# Minibinder design against an Austwickia (deoxy)nucleoside triphosphate pyrophosphohydrolase

## The covered surface

The binder covered a patch of the Austwickia (deoxy)nucleoside triphosphate pyrophosphohydrolase made of strands, loops and a short stretch of helix. The patch was chemically mixed, with basic side chains, a nonpolar loop rich in proline, and an acidic segment. The binder was an 81-residue helical miniprotein that faced it with helices 1 and 2 and the turn between them.

Target sequence: MTRDQDHHALATGPTVPGYRPHGDDQHIGVVGVALVDSLARPTQLLAARRNGPPALAGRWELPGGKVEAGESWTEAAQREIREELGVDIRLGDFLPGPGLGHLWRLGPRHVMGVWLAETTCGTPCARQDHDEIRWLDRACLHDIDWLEGDLPVVGTLKDRLRG

Starting binder sequence: MLSAEELKKEWKKRVDDFEAAGASEEQAKEFAKEIAEEFVKKGGEEAVKELMEWLKKEDTPMSILALEAFKEALKRLKEQQ

Folding the sequences together gives this model.
């Protein structure tokens, strides 16, 4: 159970509902950011290529990362994008997944909440854990080697892009 | 060389970061092999054996993959000596 609309009013998305730690169901939250060229008329999605660890090097993902203690999901999104891409963003819709709490399952103990976003300041560039970024048109979303956990999200995002 | 406790601390961090990426089972197997080779080099046989005893108690999918990978890495180390 969520903390009942903890805060923020995302433009069109709900607060991340249903995430709750308890007993054997505790999960670590990971934020994923579907950074688009424009929230008003999204036509392209940004993907980032990992440079490590070796088992994951060369695979593509939505930028993001773990939500830290004392941090909201949306605060984590802002922090991770600043760290990984060097830009500020505006969050748009929450993208509900099929799992409990409308989250996307990443593994035994990790779940991902996904938000659409657009850049408000700066030009994205690969930093730290990524060696390349790429803007993908709707038709090209599957032209790269996405990590397995991101594929269902990308499939859903295709319906959100124009063109 | 790293102690068993240092290896355990590193193992926990590396696994948590890896699992957050949403990797496939095949990538998890590759990761386990990479870590096992690295830890054998950094910690040696005795520290790795101690870590393996701890991993047996964890009984997670990643610890199970890791135990097999560590066995293979130790076998390769002995063949090189």
């Amino acid at each position: 159970m969520t903390r009942d609309q903890d805060h923020h009013a995302l433009a069109t998305g709900p607060t991340v509902p249903g995430y709750r730690p308890h007993g054997d169901d505790q999960h670590i939250g990971v934020v994923g950011v579907a950074l688009v060229d424009s929230l008003a008329r999204p036509t392209q999605l940004l993907a980032a290529r990992r440079n490590g660890p070796p088992a994951l090097a060369g695979r593509w993902e939505l930028p993001g990362g773990k939500v830290e203690a004392g941090e909201s999901w949306t605060e984590a999104a802002q922090r991770e994008i600043r760290e990984e891409l060097g830009v500020d963003i505006r969050l748009g819709d929450f993208l509900p997944g099929p799992g409990l709490g409308h989250l996307w399952r990443l593994g035994p103990r990790h779940v991902m909440g996904v938000w659409l976003a657009e850049t408000t300041c700066g030009t994205p560039c690969a930093r730290q854990d990524h060696d390349e970024i790429r803007w993908l048109d709707r038709a090209c979303l599957h032209d790269i080697d996405w990590l397995e956990g991101d594929l269902p999200v990308v499939g859903t995002l295709k319906d959100r892009l124009r063109g | 060389m790293l102690s068993a406790e240092e290896l355990k601390k590193e193992w926990k961090k590396r696994v948590d970061d890896f699992e957050a990426a949403g990797a496939s089972e095949e990538q998890a197997k590759e990761f386990a092999k990479e870590i096992a080779e690295e830890f054998v080099k950094k910690g040696g046989e005795e520290a790795v054996k101690e870590l393996m005893e701890w991993l047996k108690k964890e009984d997670t999918p990643m610890s199970i993959l890791a135990l097999e990978a560590f066995k293979e890495a130790l076998k390769r180390l002995k063949e090189q000596q």

All structures and outcomes here were computed by comparing modelled complexes, and none was measured.

In the starting model, binder D16 and D17 formed salt bridges with target K66, and binder E19 paired with target R109. The binder's turn lay against target E148 and G149, while binder F18, Q27, F31 and E34 covered the target loop from P53 to L56. Each trial made replacements in the binder and was compared with the reference, meaning the best design up to that point.

## Helices 1 and 2

In trial 1, D16->P/F18->L probably impaired recognition of the target severely, according to the model. Binder D16 had formed a salt bridge with target K66 and a hydrogen bond with target H110, and binder F18 had rested on target L56. The variant could not be placed reliably, so its contacts were unknown. Proline removes the charge and tends to disrupt a helix, while leucine offers less surface than phenylalanine. Either could have contributed, and the starting design remained the reference.

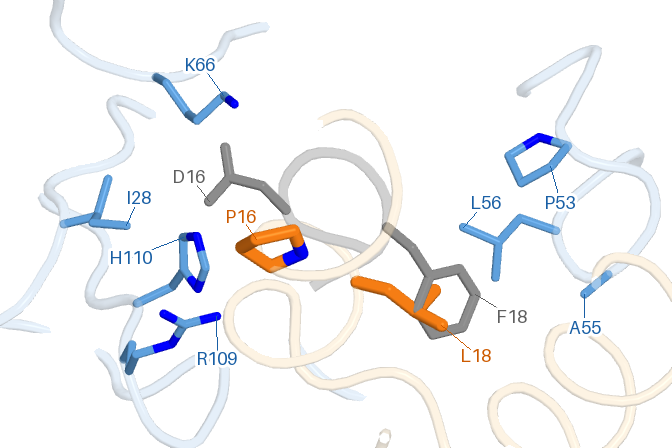
D16->P/F18->L laid onto the earlier design's pose, with old side chains in gray, new ones in orange, and target residues including L56, K66 and H110 in blue. Here and below, any dashes link polar atoms that lie close in one sampled model; the text follows the consensus of the predictions, so the two can differ.

Q27->D, in trial 2, was likely an improvement. The glutamine in helix 2 had lain against target L56. Aspartate kept that contact and added a salt bridge with target R59. A negative charge beside the arginine plausibly explained the gain, and the variant became the reference.

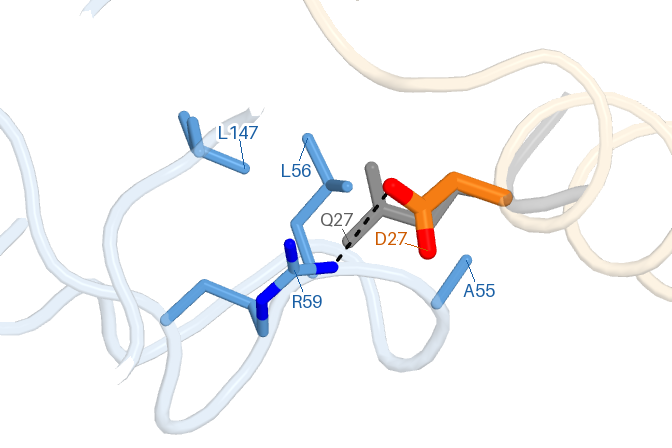
Q27->D with target A55, L56, R59 and L147.

Trial 3 examined D17->G/A21->E, and the predicted result was a large loss of binding relative to the reference. Binder D17 had shared target K66 with D16, and binder A21 had only grazed target R50, L56, L147 and D150. No dependable pose emerged. Glycine removes the salt-bridging group and loosens a helix, while glutamate would bring charge into a partly nonpolar spot near target D150. The trial could not separate these effects.

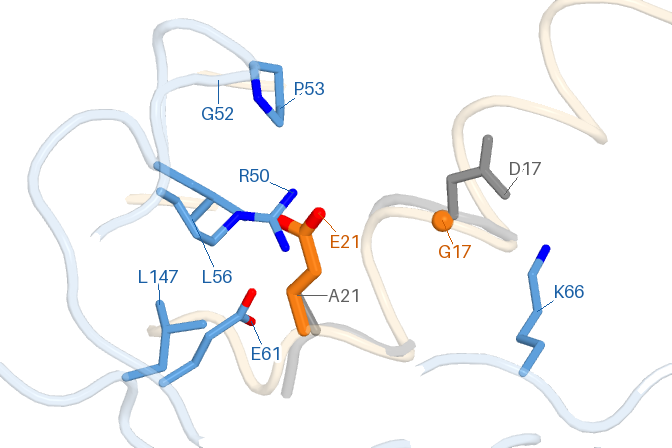
D17->G/A21->E laid onto the earlier design's pose, with target residues including R50, L56, K66 and L147.

The E19->Q/S24->I mutant of trial 4 was expected to bind far less avidly than the reference. In that reference, binder E19 had just brushed target L106 and H110, although it had paired with target R109 in the starting model. Binder S24, in the turn, had sat against target E148. The model could not settle on a placement for the variant. Losing the acid near R109 may have hurt, as may putting a branched, nonpolar residue in the turn.

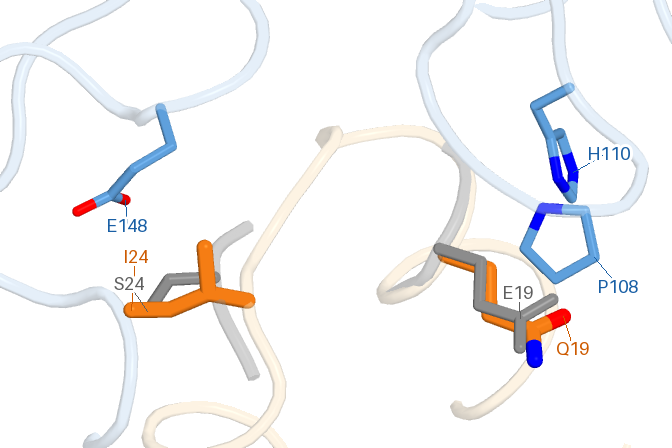
E19->Q/S24->I with target P108, H110 and E148.

Per the model, A21->M/E34->I in trial 5 probably left recognition about where it was. Methionine reached target R50, P53 and L56, filling space that alanine had hardly used. Isoleucine stayed against target P54 and A55 but could not make the hydrogen bond that E34 had formed with the A55 backbone. A gain and a loss may have cancelled, or both may have mattered little. The reference was unchanged.

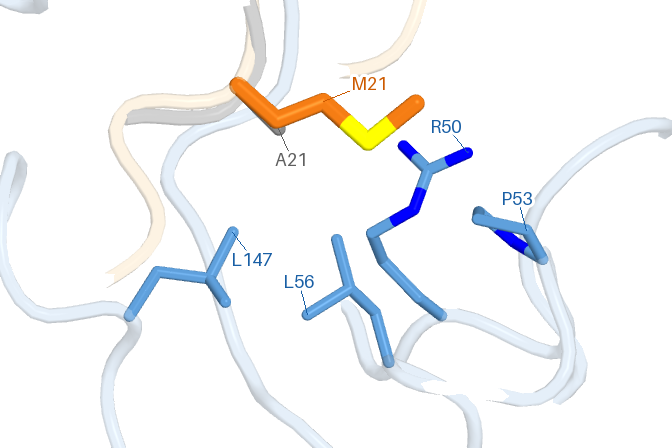
A21->M with target R50, P53, L56 and L147.

## The turn and its flanking helices

S24->D, in trial 6, was likely a major setback. Aspartate still lay against target E148, as serine had, but now placed one negative charge close to another. Repulsion was the natural inference. The same side chain that had helped beside an arginine at position 27 was poorly suited to this acidic neighbour.

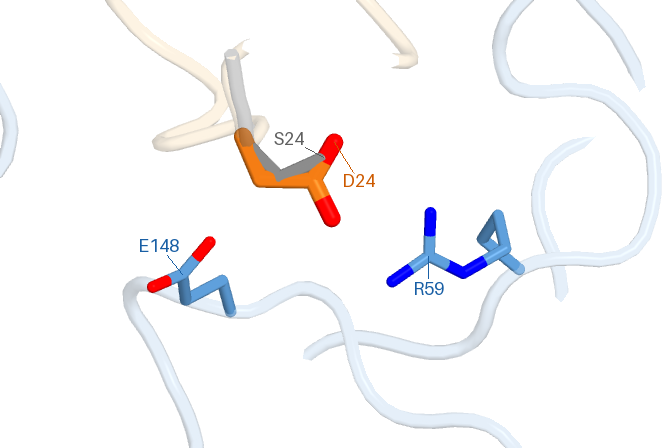
S24->D with target R59 and E148.

For A20->V in trial 7, modelled binding fell below that of the reference. Alanine, near the end of helix 1, had fitted against target K66 and H110, whereas valine contacted target V30 and K66. Elsewhere, binder E19 came to rest on target H110 and binder G22 gained a backbone hydrogen bond with target E148, but the salt bridge from binder D17 to target K66 disappeared. The bulkier side chain seemed to shift the fit, and the new contacts did not make up for it.

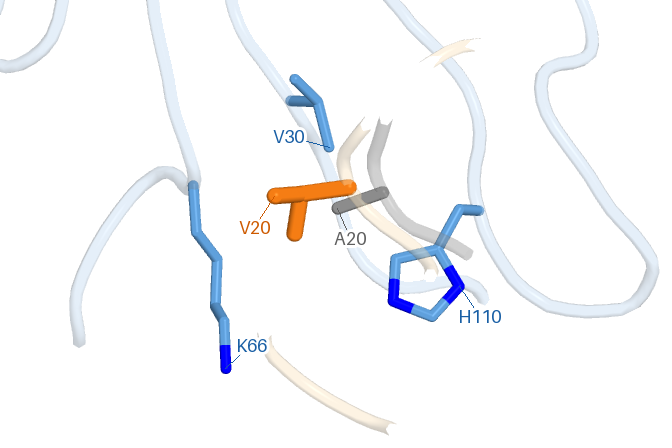
A20->V with target V30, K66 and H110.

The A23->G/V48->A/A73->L mutant of trial 8 was predicted to bind more avidly than the reference. In the turn, A23 had lightly touched target L56, and glycine was just as marginal against target L147 and E148. Positions 48 and 73, in helices 3 and 4, had no lasting target contact before or after. The contacts did not explain the gain, though a more accommodating turn or altered packing within the binder was possible. All three replacements were carried forward, with none singled out as the cause.

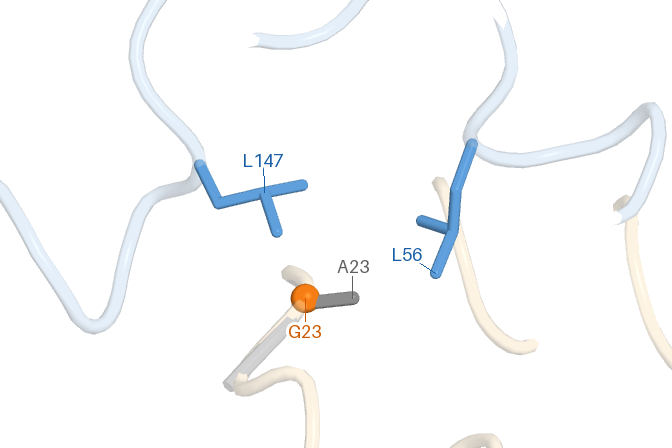
A23->G with target L56 and L147.

In trial 9, the model indicated that F18->Q/D27->E probably impaired recognition greatly. Binder F18 and D27 had both leaned on target L56, and D27 had also paired with target R59. The variant had no trustworthy pose. Glutamine would replace aromatic cover with a polar group, and glutamate would keep the charge but hold it farther out. Which mattered more was unresolved.

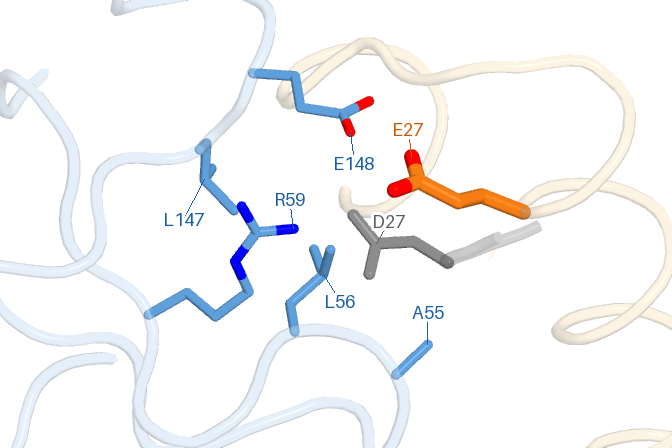
F18->Q/D27->E with target residues including L56, R59 and E148.

G22->S, in trial 10, was likely a large step backward. Serine preserved glycine's backbone hydrogen bond with target G149. It also contacted target L106 and hydrogen-bonded to its backbone, while binder E19 gained a contact with target P108. These additions did not account for the outcome. Glycine can adopt backbone angles that are costly for other residues, so serine may have strained the turn.

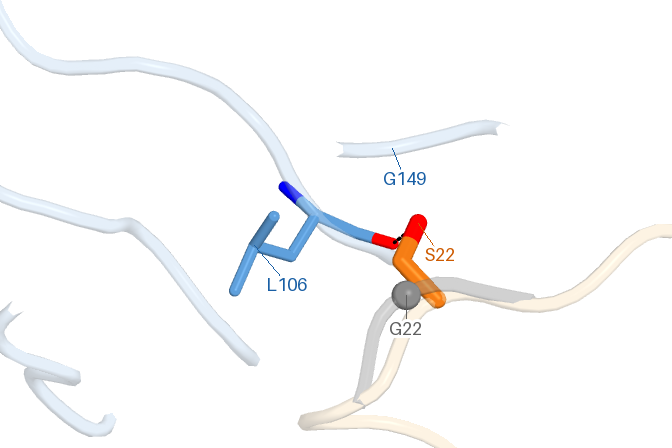
G22->S with target L106 and G149.

## The scaffold and the rim of the interface

Trial 11 examined E45->K, and predicted binding was roughly on a par with the reference. Neither residue at this helix 3 position kept in contact with the target, which was consistent with a charge reversal making little difference. The replacement was not kept.

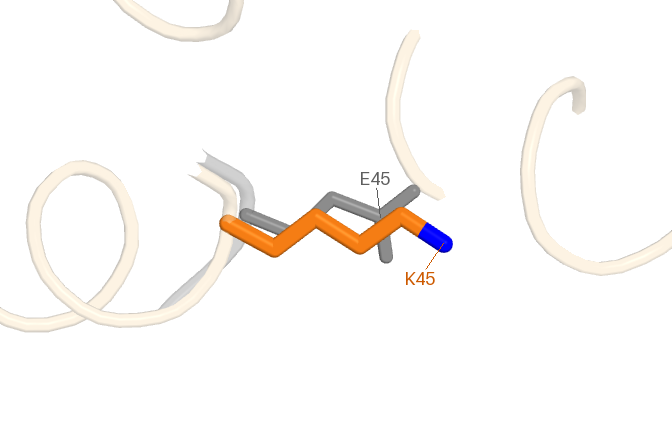
E45->K, with no target residue close enough to be drawn.

The D27->Q mutant of trial 12 was expected to bind less avidly than the reference. Restoring glutamine preserved the contact with target L56 and removed the salt bridge with target R59. This mirrored trial 2 in a later background and strengthened the inference that the charge pair was what favored aspartate.

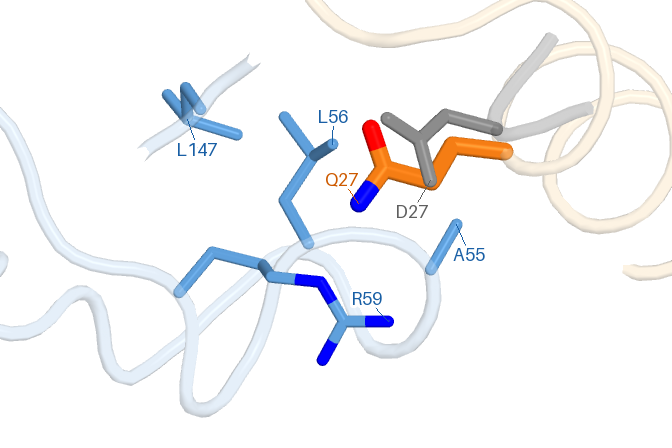
D27->Q with target A55, L56, R59 and L147.

Per the model, W11->Y/I64->K in trial 13 probably enhanced recognition by a wide margin. Neither position 11 in helix 1 nor position 64 in helix 4 had a persistent target contact, before or after, so direct interactions offered no explanation. A smaller aromatic ring and a charged residue in place of a nonpolar one may have changed how the binder's helices sat together. The pair was carried forward as the new reference.

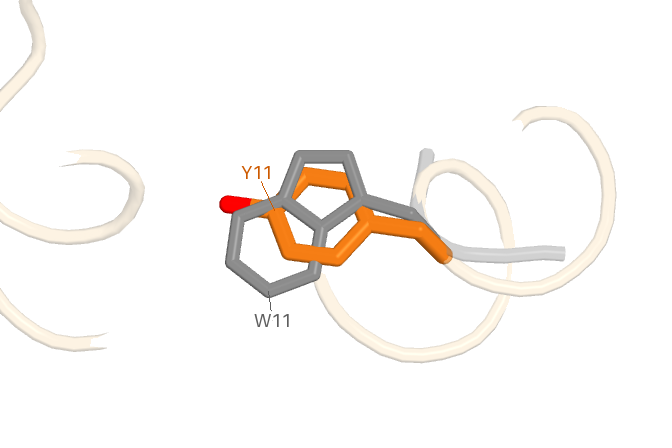
W11->Y, with no target residue close enough to be drawn.

F18->I/E34->D, in trial 14, was likely a setback. Isoleucine kept the contact with target L56 and added one with target P53, while binder F31 lost its own contact with P53. The shorter aspartate scarcely reached target P54 and A55 and lacked the hydrogen bond to the A55 backbone. Since that bond had also been absent in trial 5 with no net cost, thinner coverage of the loop was a plausible cause, though neither replacement was tested alone.

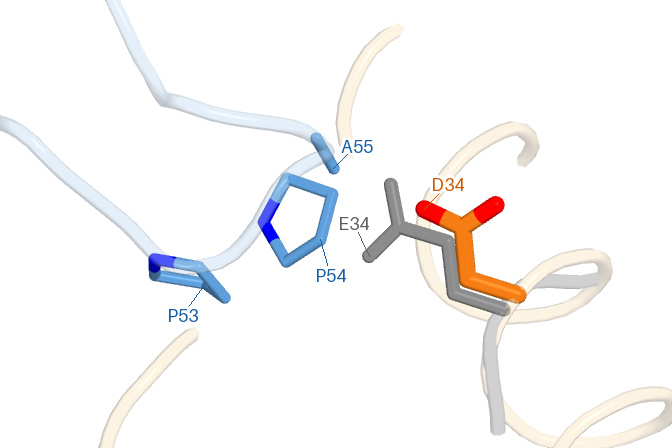
E34->D with target P53, P54 and A55.

For S24->A in trial 15, the computed result was weaker binding than the reference. Alanine still lay against target E148, so the contacts showed no clear reason. Serine's hydroxyl may have supported the turn or the start of helix 2, or simply suited the polar surroundings. A preference for a small, neutral, polar residue would also fit the results with aspartate and isoleucine.

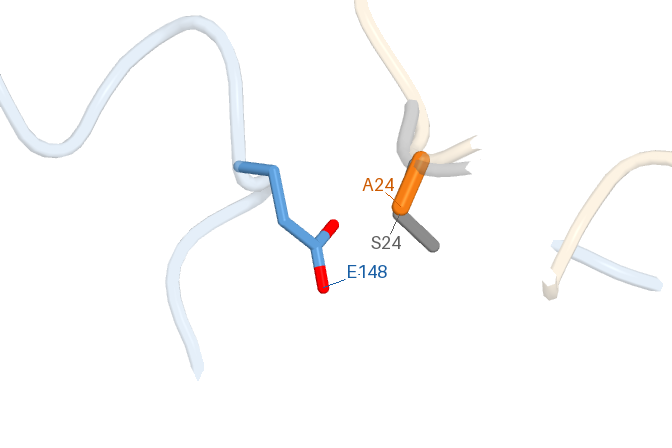
S24->A with target E148.

The E19->R/E30->W mutant of trial 16 was predicted to bind far less avidly than the reference. Binder E19 had formed a salt bridge with target R109, and binder E30 had rested on target A55. No reliable pose was found. Arginine would face a like charge, and tryptophan might crowd the target loop, but the blame could not be divided.

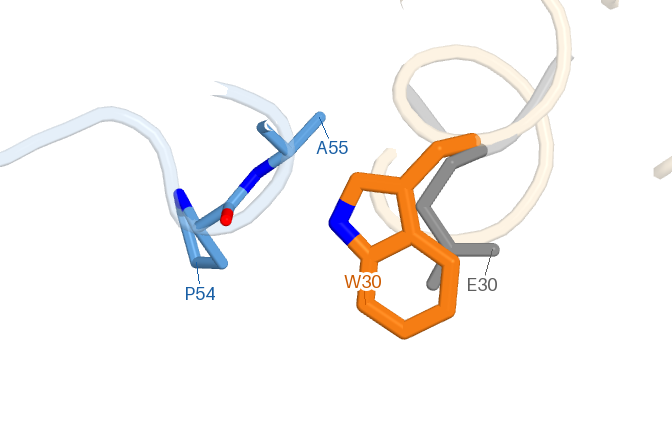
E30->W laid onto the earlier design's pose, with target P54 and A55.

## The interface as a whole

The best design was the one from trial 13, carrying W11->Y/A23->G/Q27->D/V48->A/I64->K/A73->L. It was predicted to bind far better than the start, and its interface was modelled with confidence.

Final binder sequence: MLSAEELKKEYKKRVDDFEAAGGSEEDAKEFAKEIAEEFVKKGGEEAAKELMEWLKKEDTPMSKLALEAFKELLKRLKEQQ

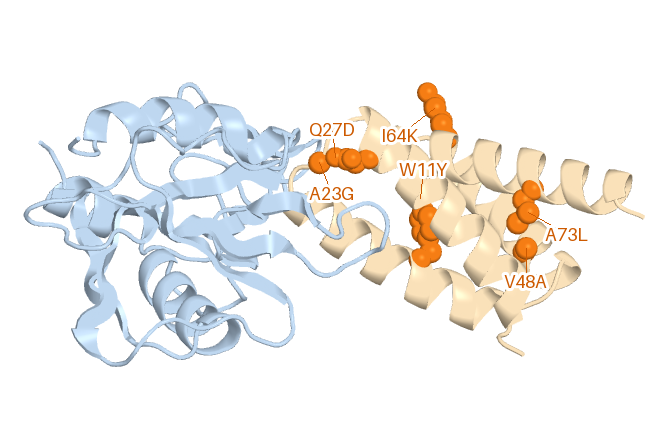
The whole final complex, with the target in pale blue, the binder in pale orange, and side chains that differ from the start as orange spheres.

The predictions favored acidic binder residues opposite the target's basic ones: D16 and D17 at K66, E19 at R109, and D27 at R59. The evidence was cleanest for D27, since the others were changed only in pairs. The target loop from P53 to L56 was covered by the aromatic binder residues F18 and F31 and the long side chains of E30 and E34. Methionine at 21 together with isoleucine at 34 was tolerated.

Around the turn, the predictions favored small residues: binder A20 against target K66 and H110, glycine at 22 for the backbone bond to target G149, and serine at 24 beside target E148. They disfavored added bulk at 20 or 22, a negative charge next to E148, and removing the acids that faced the basic side chains. Extra contacts alone did not guarantee a gain, and the combination of Y11 and K64 showed that positions away from the target could matter greatly to predicted binding.